Side-chain swaps in a nanobody modelled against a Streptomyces SDR family oxidoreductase

Target, the oxidoreductase (possibly a single domain of it): MTAPPLSGLRAVVTGGASGIGLAVARMLDAHGVAVAVLDRNADAVPGTLTALRADVGDDASVREAVGAAAATLGGIDILVNNAGIGAAGTVEDNPDDQWHDVLDVNVLGVVRTTRAALPPL

Starting binder, a nanobody: DVQLVESGGGLVQPGGSLRLSCAYSGSIPRIRFMDWYRQAPGKERELVAGIYVRSSNYADSTNYADSVKGRFTISRDSAKNTVYLQMNSLKPEDTAVYYCNAQLYRDYKQVSYWGQGTQVTVSS

The two are predicted to dock like this:
């Protein structure tokens, strides 16, 4: 496989310690991309991927982790906003504070991460 | 530098309870992630519970390994510089050395500190 446009790029993947985020991180790494994974459970990341603890529900945490990722990678070319949570259940059963948590992580988390990453991008 | 000291381990019968304490000290600009890990003989160290200190008015966030959900509770008393792990309904598989860990960022680098560990033994 000779796909040189990706080799040498630097990526940050949020929620990359498991599931789809980890699969994305591993695929980018296999194509020569330097990858940093940001996750609340970053210590669970298998292998030698750069893993940094971050809570996308907290702006200060995101700024610290993205700053460390940029310093480690030497910059950022790609941002994958994968971190998210779901709310299992029905409309009549799920309380408003559960929906606020979903919106905070899934919507505002994207804003926080993107805002922190704009200077190094 | 940050120092972590665990206490509260011991021998307990199945179904019993223990509360572990992790006192942290030293120059601490801002600790954001504190975790309890455990390591059973011949096994790899595993995350048990974490507490994620938020910088805003939001309540701290917590996370638990599936094997301890509903039985273990992590909490923090910032006035005493201590994190607790309340362990209820203990089982023989909870037998392990329990370690406290703190993570923070300093100069755009993630830094991790570990305690020496405290033994928990659940034996019938």

The site comprises a target strand (A51, L52, R53), neighbouring loops (R40, N41, D43, A54, D55, G57, D58) and helical surface, including the stretch from A60 to A71. Numbering runs sequentially along each chain and follows no antibody scheme. All structures and binding effects here are computational predictions, and none is measured. Each mutant is made from, and compared with, the best design so far, called the incumbent. Swaps always refer to the binder.

The first mutant is R54N+Q110L. Binder R54, in CDR2, forms a salt bridge with target D55 and lies against G57 and D58, while binder Q110, in CDR3, rests on target L52 and R53 and hydrogen-bonds to the R53 backbone. Computed against the starting design, the pair is strongly negative for binding. No reliable pose emerges, so new contacts cannot be read. Asparagine lacks the charge and leucine the hydrogen-bonding group, and either loss could matter.

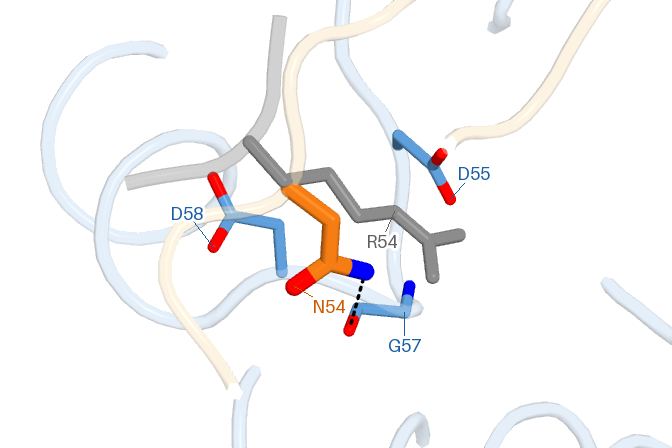
R54N beside target D55, G57 and D58, with the old side chain gray, the new one orange and target residues blue. Only one of the repeated predictions is pictured each time, with dashes for its possible hydrogen bonds; the text follows the consensus of the predictions, so the two can differ.

In Y52S+Q103K+V111I, the outgoing Y52 (CDR2) leans on target R40 and hydrogen-bonds to N41, Q103 (CDR3) hydrogen-bonds to target D43 and R53, and V111 (CDR3) has no lasting contact. Scoring this mutant suggests better binding, and it becomes the incumbent. Binder S52 now hydrogen-bonds to target D55, K103 lies against target R53 despite their like charges, and I111 stays clear. A small hydroxyl partner for D55 is a plausible source of the gain, though the swaps are not separated.

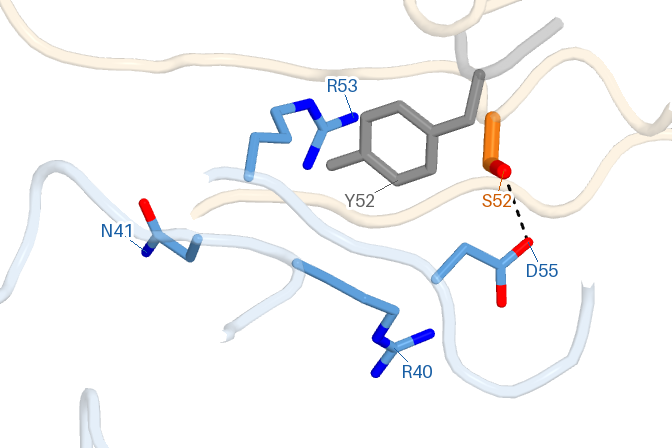
Y52S with target R40, N41, R53 and D55.

G50M+Y58K alters two CDR2 residues at the margin: G50 grazes target R53, and Y58 grazes target D104. Predicted binding improves, and both swaps are carried forward. Binder K58 forms a salt bridge with target D104 and a hydrogen bond to the G57 backbone, while M50 only brushes target R40, N41 and R53. The lysine's new partners probably outweigh its closeness to the positive target R112.

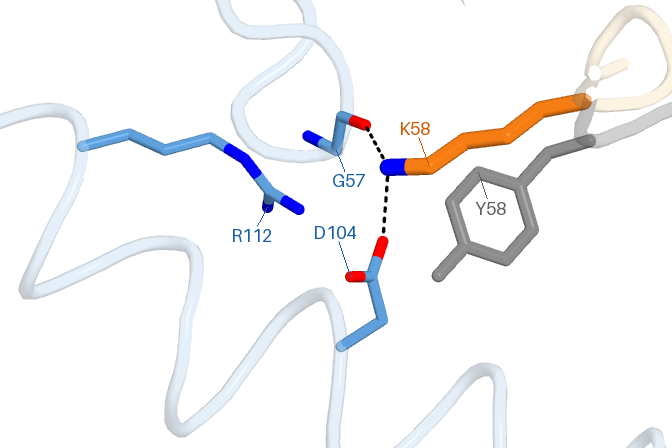
Y58K with target G57, D104 and R112.

S52Y+Y105F replaces the serine bonded to target D55 and a CDR3 tyrosine that covers target L52, E64, A65 and A68 while hydrogen-bonding to the R53 backbone. With these swaps, the binder is predicted to bind far less tightly, and no dependable pose is found. Phenylalanine keeps the ring but lacks the hydroxyl, which may anchor it to the strand. The bulk restored at position 52 could also contribute.

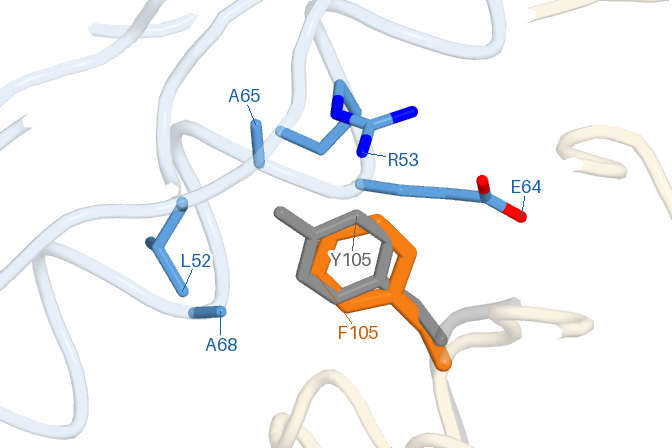
Y105F with target L52, R53, E64, A65 and A68.

S52R+Y105M changes the same serine at target D55 and the same tyrosine between strand and helix. The computed effect on binding is strongly negative, with the binder's placement unresolved. Methionine offers neither a flat ring nor a hydroxyl, and arginine, although complementary to D55 in charge, would sit near the positive target R40 and R53.

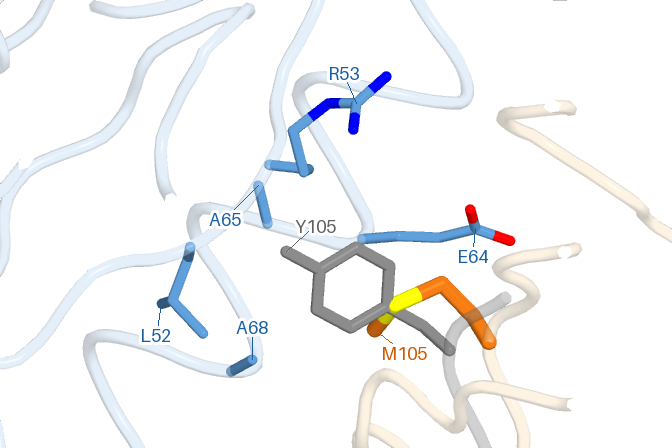
Y105M laid onto the incumbent's pose, with target L52, R53, E64, A65 and A68.

In F33N+S52R+R54I, all three outgoing residues meet target D55: F33 (CDR1) spreads over it along with R53 and A54, S52 hydrogen-bonds to it, and R54 pairs with its charge. Scoring suggests much poorer binding, and no trustworthy pose results. Disturbing this whole cluster probably costs too much, but the blame cannot be divided.

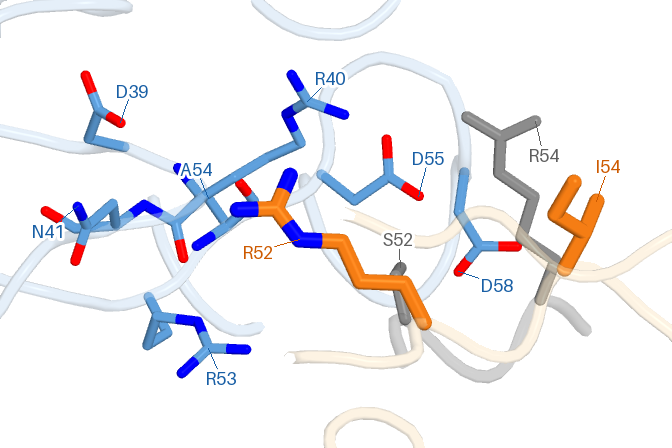
R54I and S52R laid onto the incumbent's pose, near target R40, R53, A54, D55 and D58.

S52L+S56N+Y105R exchanges the serine at target D55, a CDR2 serine that skims target D58, and the tyrosine over the target helix. Predicted binding worsens sharply, without a settled pose. Leucine cannot hydrogen-bond to D55, and a charged, flexible arginine is probably a poor cover for target L52, A65 and A68.

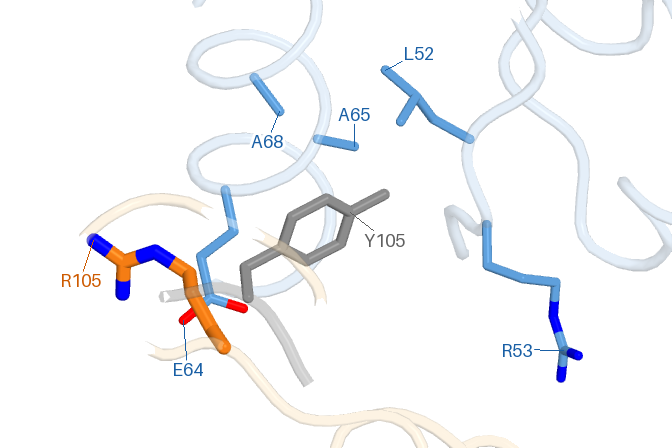
Y105R laid onto the incumbent's pose, with target L52, R53, E64, A65 and A68.

M50G+S52Y+K103Q restores three starting residues, removing M50 from the vicinity of target R40, N41 and R53, S52 from D55 and K103 from R53. The binder is expected to bind less tightly. Binder Y52 now lies along target D55, D58 and S61 and hydrogen-bonds to D58, G50 loses contact, and Q103 only brushes target R53. The salt bridge from binder K58 to target D104 also disappears, suggesting that the tyrosine is accommodated at the expense of contacts elsewhere.

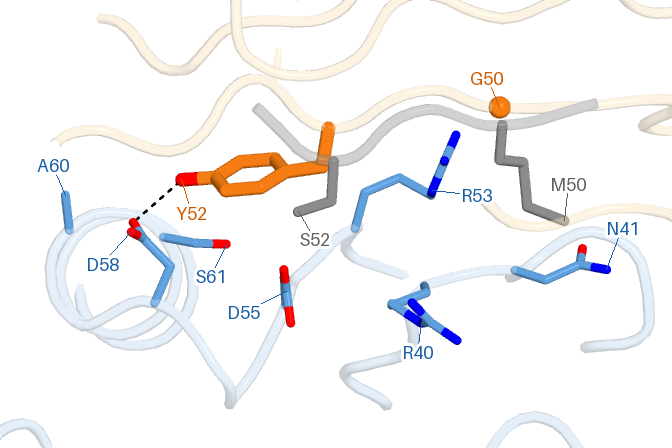
S52Y and M50G with target R40, N41, R53, D55, D58 and S61.

S55E+Y105W+Q110N involves binder S55 (CDR2), which hydrogen-bonds to target D58 through both side chain and backbone, and Y105 and Q110, which both bond to the target R53 backbone. The computed result is strongly negative for binding, and the pose is uncertain. Glutamate would face a like charge in D58, tryptophan may be too large, and asparagine may fall short of the strand.

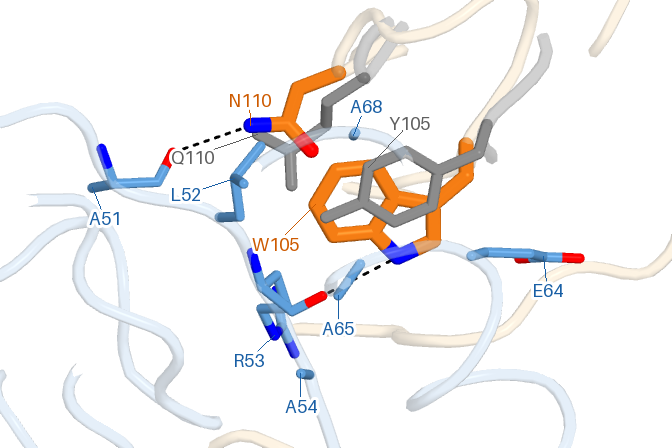
Y105W and Q110N with target A51, L52, R53, E64, A65 and A68.

In R32K+S56N+Y108I, the outgoing R32 (CDR1) forms a salt bridge with target E64, S56 skims target D58, and Y108 (CDR3) lies over target G67 and A71. Scoring suggests far poorer binding. Binder K32 merely grazes target D58, A60 and E64, N56 makes no stable contact, and I108 covers target G67, A68 and A71. Binder S52 and Y105 trade their usual hydrogen bonds for others. Lysine apparently cannot stand in for arginine at E64, though the other swaps may share in the loss.

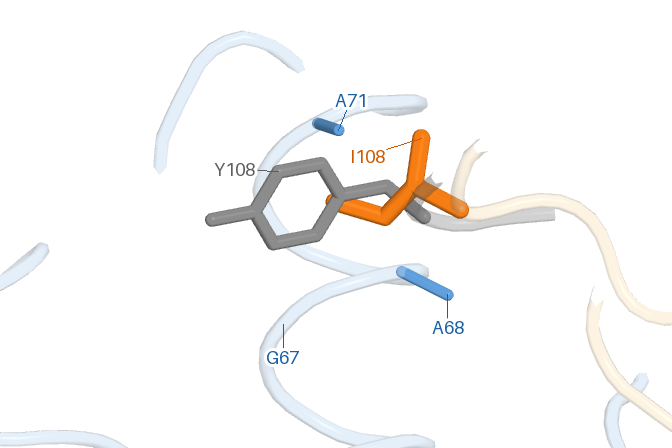
Y108I with target G67, A68 and A71.

M50G+S56R+Q110L removes the light contacts of M50 near target R40 and S56 near target D58, along with the glutamine that touches target L52 and bonds to the R53 backbone. Predicted binding worsens. Binder G50 just reaches target R53, R56 finds no partner, and L110 rests against R53 without a hydrogen bond. Binder S52 also loses its bond to target D55. Leucine at 110 is thus compatible with a pose, but nonpolar contact seems not to replace the lost bonds.

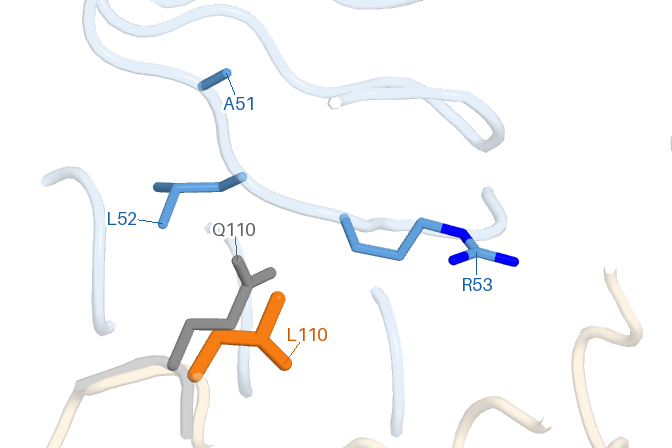
Q110L with target A51, L52 and R53.

K58Y+S112N replaces the lysine that engages target D104 and G57, and a CDR3 serine with no steady partner. With this pair, the binder is modelled as binding less tightly. Neither new residue holds a contact, and binder Q110 slips off target L52. Since position 112 stays away from the target either way, losing the lysine is the likelier cause, consistent with the earlier gain from G50M+Y58K.

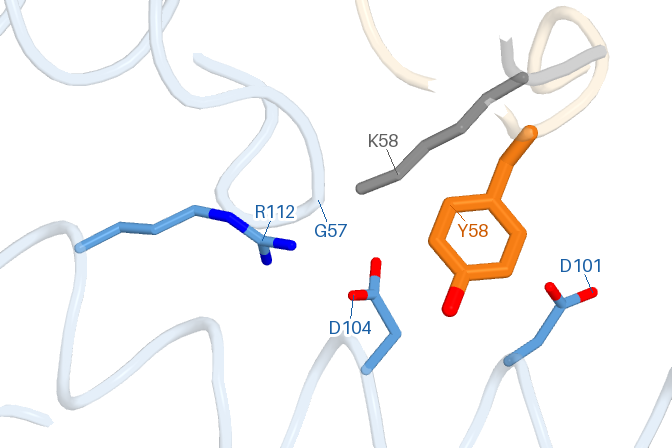
K58Y with target G57, D101, D104 and R112.

R32M+S52H changes the arginine paired with target E64 and the serine bonded to target D55. The computed outcome is strongly negative for binding. Binder H52 keeps a hydrogen bond to D55 and also touches target D58, but M32 has no lasting contact, and binder D35 ends up near the like-charged target D43. As with R32K, the lost E64 salt bridge is a likely contributor, although the larger histidine may also shift its neighbours.

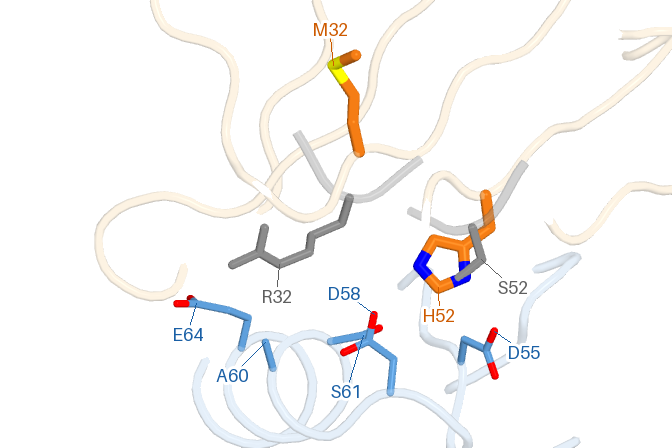
S52H and R32M with target D55, D58, A60, S61 and E64.

D35A+Y105F+Y108F alters the CDR1 aspartate that forms a salt bridge with target R53, and both tyrosines lying along the target helix. Scoring suggests much poorer binding, and no credible pose is obtained. Both rings survive, which points to the missing carboxylate, the missing hydroxyls or both.

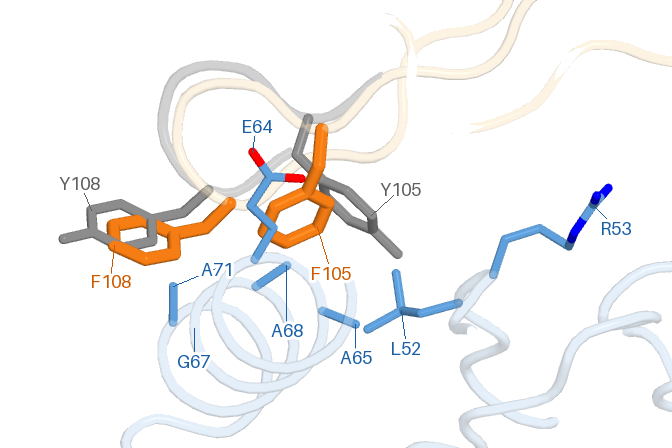
Y105F and Y108F laid onto the incumbent's pose, with target L52, R53, E64, A65, G67, A68 and A71.

D35W+Y105H replaces two residues that hold target R53, D35 by its side chain and Y105 by its backbone. Predicted binding falls steeply, and the complex has no well-defined arrangement. Tryptophan puts neutral bulk where a counter-charge was, and histidine may be too short to reproduce the tyrosine's hydrogen bond.

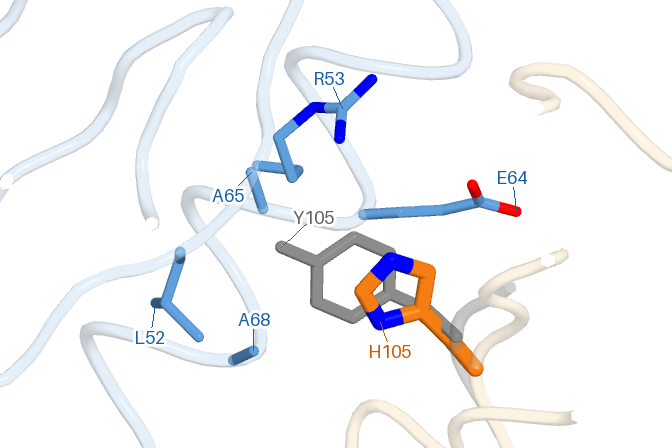
Y105H laid onto the incumbent's pose, with target L52, R53, E64, A65 and A68.

D35G+S52T changes the aspartate paired with target R53 and the serine at target D55. The binder is expected to bind far less tightly, again without a reliable pose. Threonine retains a hydroxyl and Y105 is untouched, so the missing charge at 35 is the leading suspect, though the added methyl group at 52 is not excluded.

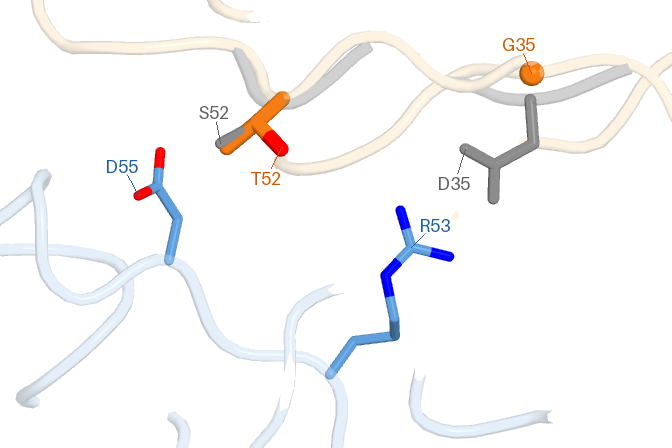
S52T and D35G laid onto the incumbent's pose, with target R53 and D55.

D35Y+Q110S removes the salt bridge to target R53 and the glutamine bonded to that residue's backbone. Computed against the incumbent, it is strongly negative for binding, with no convincing pose. Serine probably cannot reach the strand. Small and large neutral replacements for D35 have fared alike, which suggests that its charge is what counts.

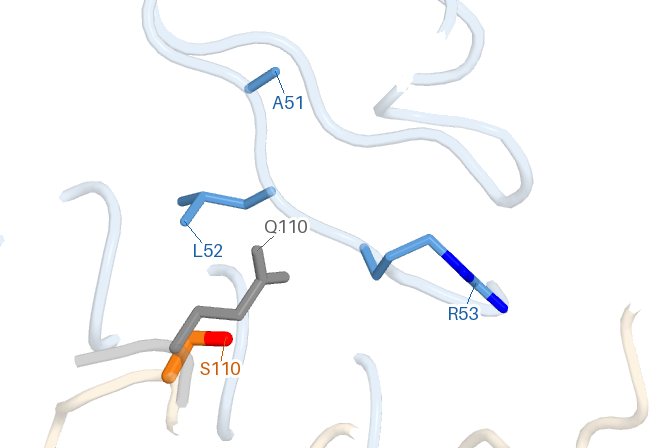
Q110S laid onto the incumbent's pose, with target A51, L52 and R53.

R54K+K103N replaces the arginine that pairs with target D55 and lies against G57 and D58, and the lysine beside target R53. Scoring suggests better binding, and this mutant becomes the incumbent. Binder K54 keeps the D55 salt bridge while giving up the other contacts, and N103 rests against R53 without a like charge. Binder F33 and M50 settle against target R40, and framework L47 against target N41. Relieving repulsion while preserving the salt bridge is a plausible explanation, though neither swap is tested alone.

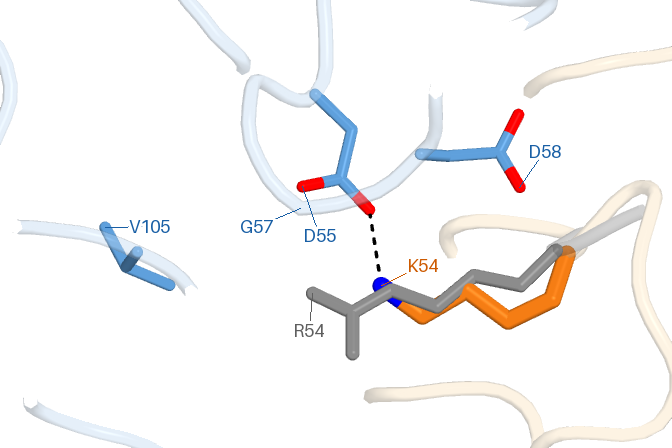
R54K with target D55, G57, D58 and V105.

This last incumbent is the best design overall, carrying G50M+Y52S+R54K+Y58K+Q103N+V111I relative to the start. It is predicted to bind far better than the starting nanobody, although its modelled interface is only moderately certain.

Final binder: DVQLVESGGGLVQPGGSLRLSCAYSGSIPRIRFMDWYRQAPGKERELVAMISVKSSNKADSTNYADSVKGRFTISRDSAKNTVYLQMNSLKPEDTAVYYCNANLYRDYKQISYWGQGTQVTVSS

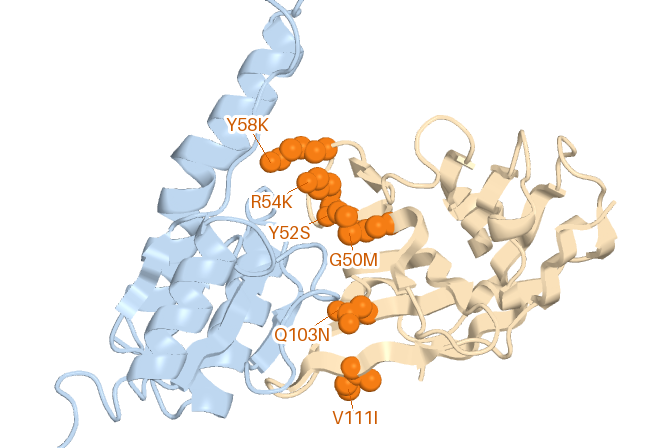
The whole final complex, with the target pale blue, the binder pale orange and side chains that differ from the start as orange spheres.

The predictions favor a binder that surrounds target R53 and answers the acidic residues nearby, with the caveat that every mutant combines swaps. Around R53, they favor aspartate at binder position 35, phenylalanine at 33, a neutral asparagine at 103, and Y105 and Q110 to hydrogen-bond to its backbone. The tyrosines at 105 and 108 also cover the small residues of the target helix. For the target's acids, they favor arginine at 32 for E64, serine at 52 and a positive side chain at 54 for D55, serine at 55 for D58, and lysine at 58 for D104. Methionine at 50 adds contact with target R40, while I111 has no evident role. The changes to avoid, on these predictions, are neutralizing position 35 or 54, replacing R32 or Y105 even with close relatives, enlarging S52, placing an acid opposite target D58, and giving up the hydrogen bond of Q110.